Shaping a nanobody against YoeB

The surface our binder covers is mostly helical, with acidic side chains, several lysines and a hydrophobic patch that extends onto neighboring strands. It belongs to the endoribonuclease YoeB from Lactobacillales, and the binder is a nanobody.

Here is the target: MSQWIIIPHKLVKRDDIPKLEQASLKEDFNEIVAILKENPYSRVRRMEKLNPKNREIYSMRINVQHRVVYTIDKKQKLVKIWSAWSHYEQRVPKK

And here is the starting nanobody: EVQLVESGGGLVQAGESLRLSCAASGSDVSRYMTGWYRQPPGKQREGVAAILRLDDTMYAESVKGRFAISKANAKNTVYLQMNSLRPEDTAVYYCKVYDLFRDYWGQGTQVTVSS

Numbering runs sequentially along each chain and follows no antibody scheme. All the structures and outcomes we discuss are computed predictions, unverified by experiment. Each mutant is made from, and compared with, the best design so far, which we call the template.

1. We begin with A50Y in the binder's CDR2, where alanine makes no steady target contact. Given this substitution, the binder is predicted to bind about as before. The tyrosine reaches target M1 and hydrogen bonds to E38, but binder F101 loses target F29 and V33, so gains and losses may cancel. The template stays.

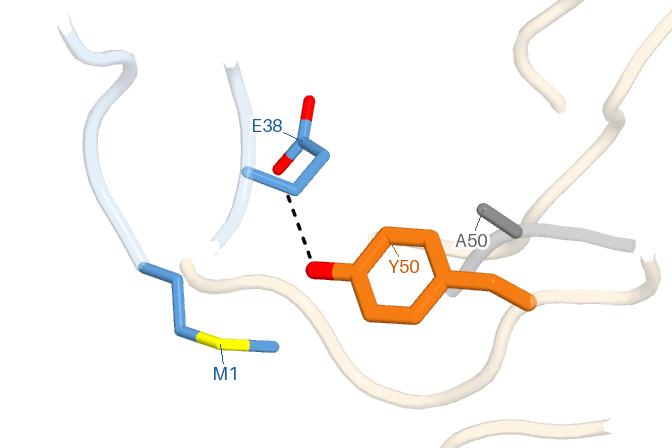
A50Y beside target M1 and E38, with the old side chain gray, the new one orange and target residues blue. These views use one predicted model apiece and draw its polar contacts as dashes; some don't hold up in repeat predictions, and the text doesn't count them.

2. Next come R53G and D103L. In CDR2, R53 lies against target E27 and E31 and forms salt bridges with E27 and D28; in CDR3, D103 pairs with target K37. Versus the template, this mutant is predicted to bind worse. It cannot be placed reliably on the target. Lost charge pairing is a plausible cause, though we cannot divide the blame.

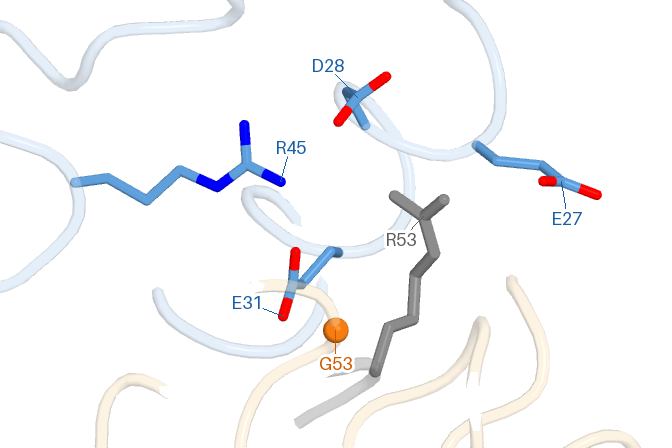
R53G with target E27, D28, E31 and R45.

3. Now we pair M58L with F101A. M58, in CDR2, rests on target I35, while F101, in CDR3, sits among target P8, I17, F29 and V33. With both included, the binder is expected to underperform the template. No dependable binding arrangement emerges. Taking the ring out of a hydrophobic patch probably hurts, but M58L may contribute.

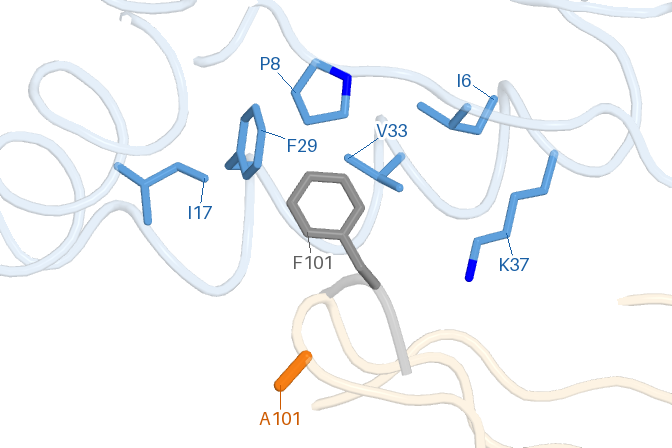
F101A, laid onto the earlier design's pose, with target I6, P8, I17, F29, V33 and K37.

4. Consider R31K with Y59E. R31, in CDR1, forms a salt bridge with target E27; Y59, in CDR2, has no steady partner. Were the binder to take on both, we would expect little change in binding. Lysine still lies against target E27 without the bridge, suggesting that this pairing is dispensable. We keep neither substitution.

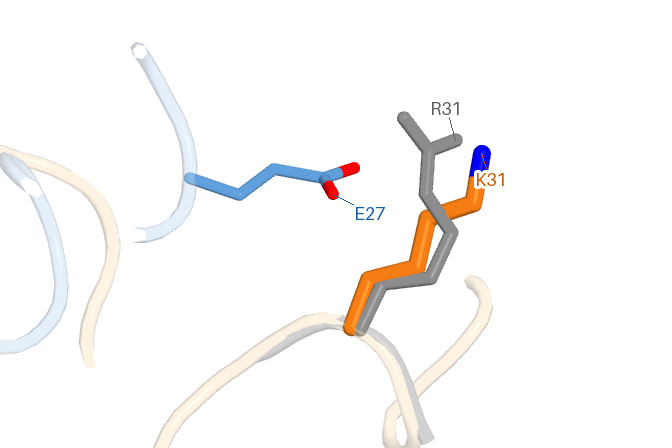
R31K with target E27.

5. Here is R53G alone, replacing the arginine that meets target E27, D28 and E31. The predicted effect on binding is unfavorable. Again the binder finds no reliable placement, and this time one substitution suffices. Arginine's long, positive side chain probably suits that acidic cluster despite nearby target R45, and glycine may also loosen the loop.

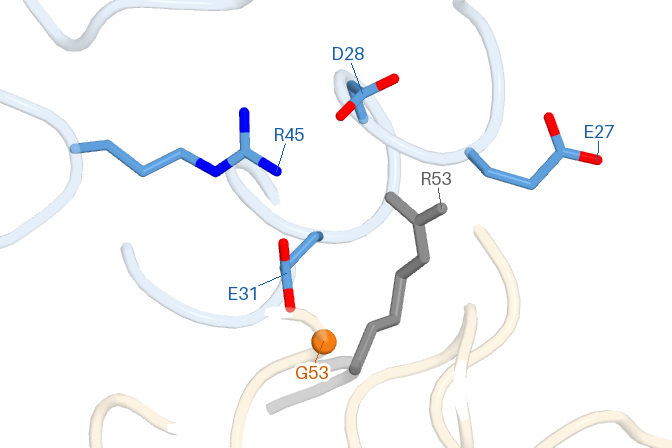
R53G with target E27, D28, E31 and R45.

6. R102D reverses a charge in CDR3, where the arginine only grazes target K37. Introducing it raises the predicted affinity greatly. Aspartate also just grazes that lysine, but binder F101 gains target I6, and binder D103 settles against K37. Replacing a positive charge near lysine with a negative one plausibly lets the loop seat better. This mutant becomes the template.

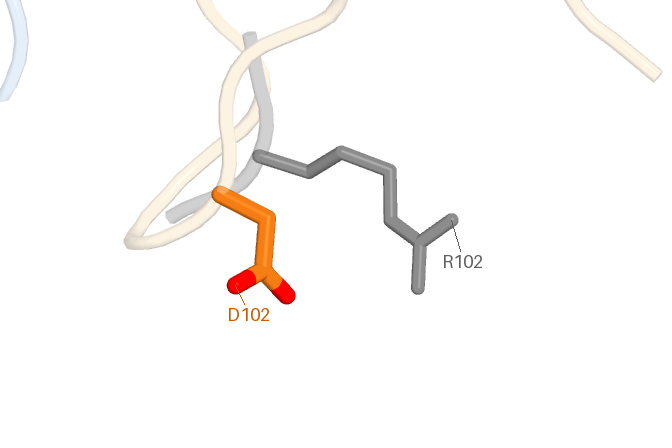
R102D, with no target residue close enough to draw.

7. We turn to D28T in the binder's CDR1 and L54S in its CDR2, neither position in steady contact with the target. Given both, the binder is predicted to bind better. The new residues make no steady contacts either, so contacts do not explain the gain, and neither earns separate credit. We carry both forward.

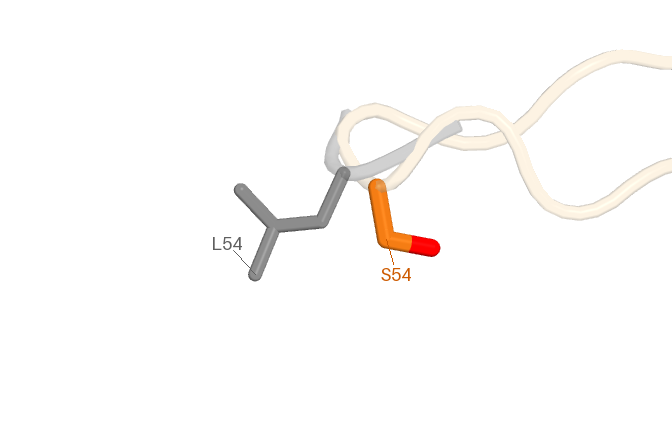
L54S, with no target residue close enough to draw.

8. F101Y adds a hydroxyl to the ring now nestled among target I6, P8, K13, I17, F29 and V33. Versus the template, it is predicted to bind far worse. Tyrosine holds no steady target contact, and the binder also loses Y98's backbone hydrogen bond to target N30 and L100's contact with target F29. The largely hydrophobic patch probably cannot accommodate a buried hydroxyl.

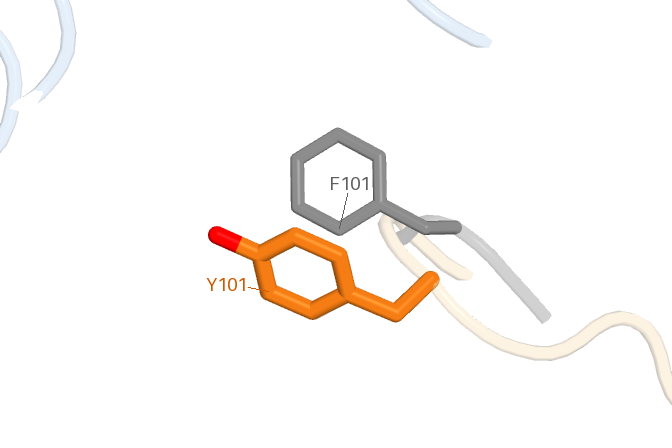
F101Y, with the old binder laid onto the new pose and no target residue close enough to draw.

9. D99Y replaces a CDR3 aspartate that just brushes target N30. With it included, the binder is expected to outbind the template. Tyrosine touches target K26, N30 and K37 only lightly. Its larger surface may help cover the helix, although such faint contacts explain little. D99Y joins the template.

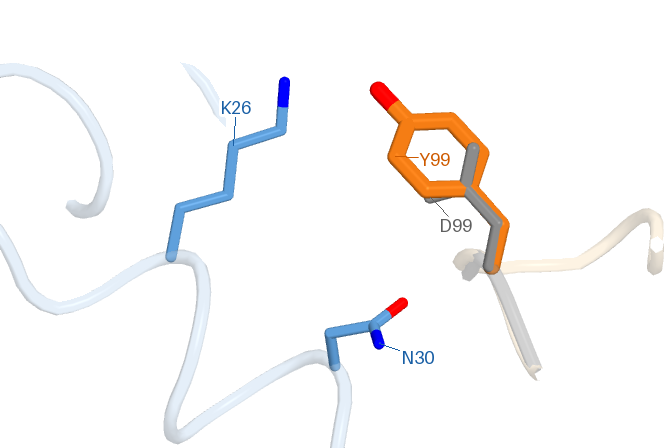
D99Y with target K26 and N30.

10. Back in CDR2, we combine L52Q and Y59V. L52 leans on target E31 and I35, and Y59 skims target M1. Were the binder to adopt both, predicted binding would be about the same. The new residues keep those contacts, which may be why. The template stands.

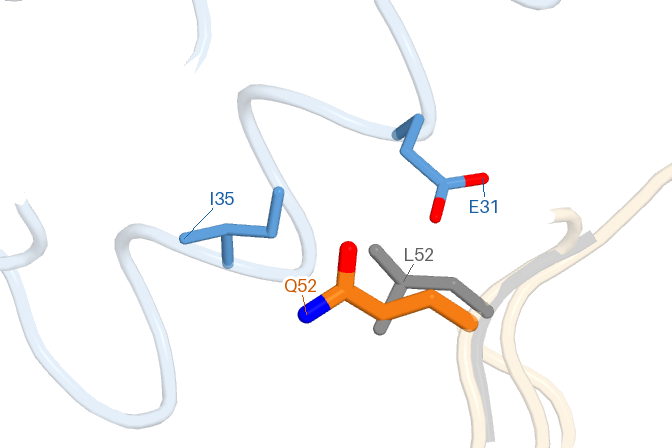
L52Q with target E31 and I35.

11. Now take L52Q alone, replacing the leucine against target E31 and I35. The computed verdict on binding is neutral. Glutamine keeps both partners, suggesting that this partly polar spot accepts either medium-sized side chain. We retain leucine.

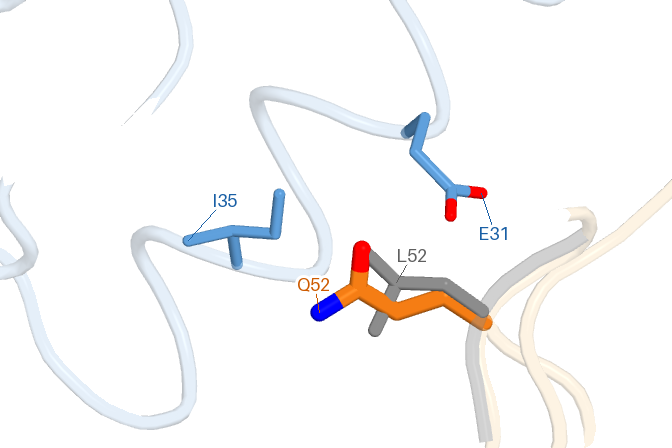
L52Q with target E31 and I35.

12. We revisit A50Y on the current template, where alanine lightly touches target M1. Introducing it lowers the predicted affinity. Tyrosine presses against target E38 without the hydrogen bond it made earlier, and binder M58 loses its contact with E38. Perhaps the ring now displaces a useful neighbor without compensation, whereas in the starting design it broke even.

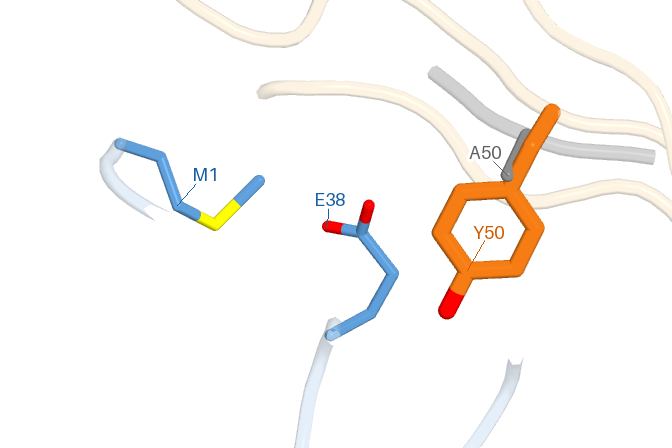
A50Y with target M1 and E38.

13. D103S changes the aspartate that hydrogen bonds to target Q3 and forms a salt bridge with K37. Given serine, the binder is expected to bind far worse. Both interactions vanish, leaving a glancing touch on K37, and binder R53 loses a salt bridge with target E31. New hydrogen bonds elsewhere apparently cannot replace a well-placed negative charge.

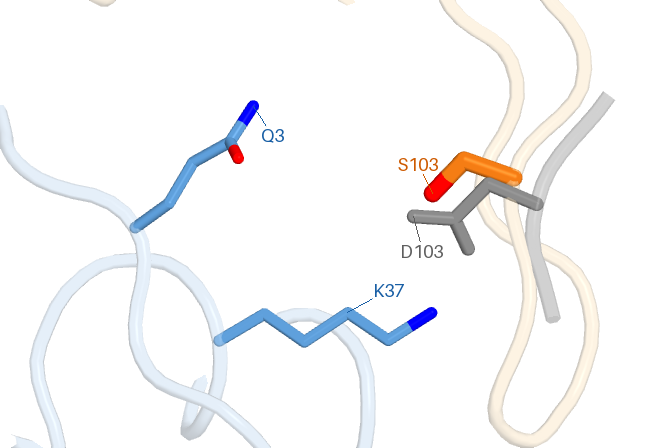
D103S with target Q3 and K37.

14. V29I enlarges a CDR1 residue with no steady target contact. Versus the template, it is predicted to bind about equally well. Isoleucine also stays off the target, and although binder Y32 loses target N30, that contact seems to matter little. We keep valine.

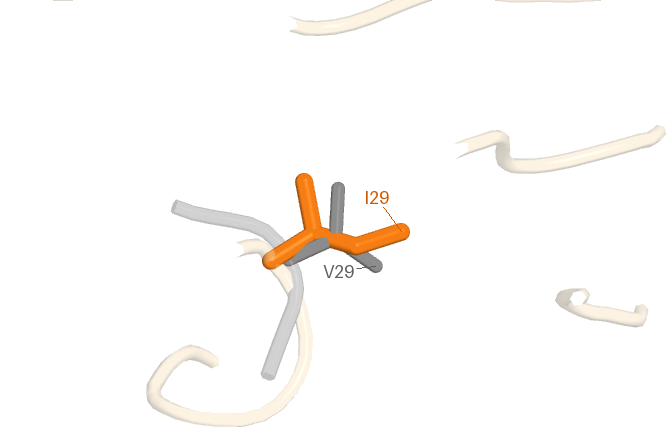
V29I, with no target residue close enough to draw.

15. Next, T34V accompanies A50Y. T34, in CDR1, has no steady partner, and A50 grazes target M1. Were the binder to take on both, the predicted result would be weaker binding. Valine stays off the target, while tyrosine again meets target E38 as binder M58 loses it. Binder K96 gains a salt bridge with target E38, and R53 loses one with target E31. A50Y could account for the decline; T34V's own effect is unknown.

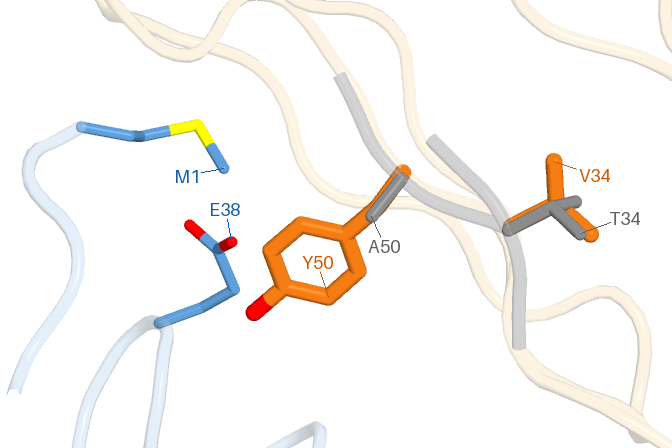
A50Y and T34V with target M1 and E38.

16. L100F alters a CDR3 leucine that lies on target K26, F29 and N30, with backbone hydrogen bonds to N30 and K37. The predicted effect on binding is neutral. Phenylalanine preserves all of these, which probably explains the tolerance, although binder Y32 and K96 lose their contacts with target N30 and Q3, respectively. Leucine stays.

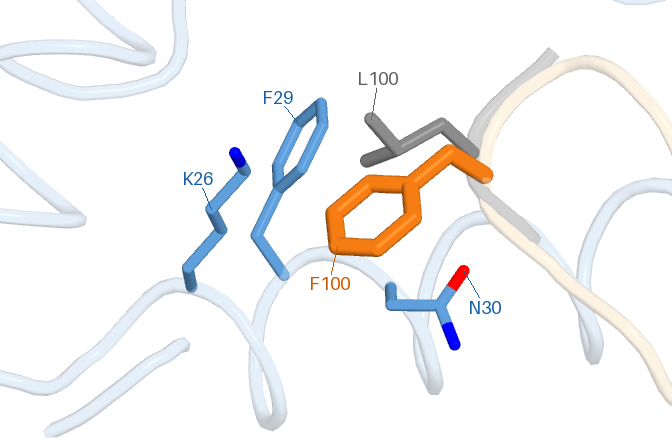
L100F with target K26, F29 and N30.

Our best design therefore carries D28T, L54S, D99Y and R102D. It is predicted to bind far better than the starting nanobody, with moderate confidence in its modelled interface.

Here is its sequence: EVQLVESGGGLVQAGESLRLSCAASGSTVSRYMTGWYRQPPGKQREGVAAILRSDDTMYAESVKGRFAISKANAKNTVYLQMNSLRPEDTAVYYCKVYYLFDDYWGQGTQVTVSS

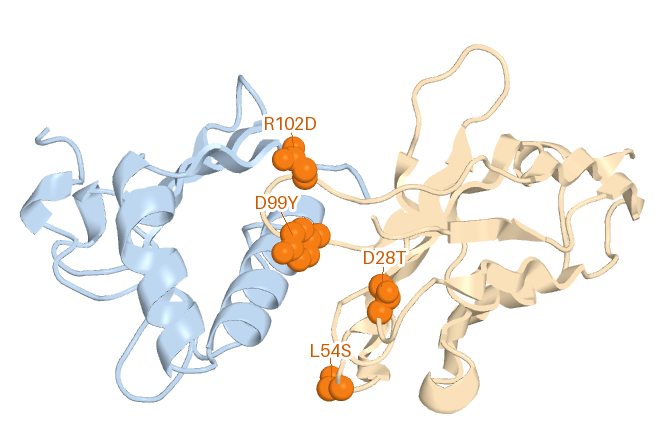
The final complex, with the target pale blue, the binder pale orange and side chains that differ from the start as orange spheres.

So what does this target want? The predictions favor three anchors on the binder: phenylalanine at 101 for the hydrophobic patch around target I17, F29 and V33; arginine at 53 for acidic target E27, D28 and E31; and aspartate at 103 for target K37 and Q3. Around them, they favor aspartate over arginine at binder position 102, tyrosine at 99, and T28 with S54 as a pair, while tolerating glutamine at 52 and phenylalanine at 100. They argue against adding a hydroxyl at 101, stripping the charged side chain from 53 or 103, and crowding target E38 with a tyrosine at binder position 50.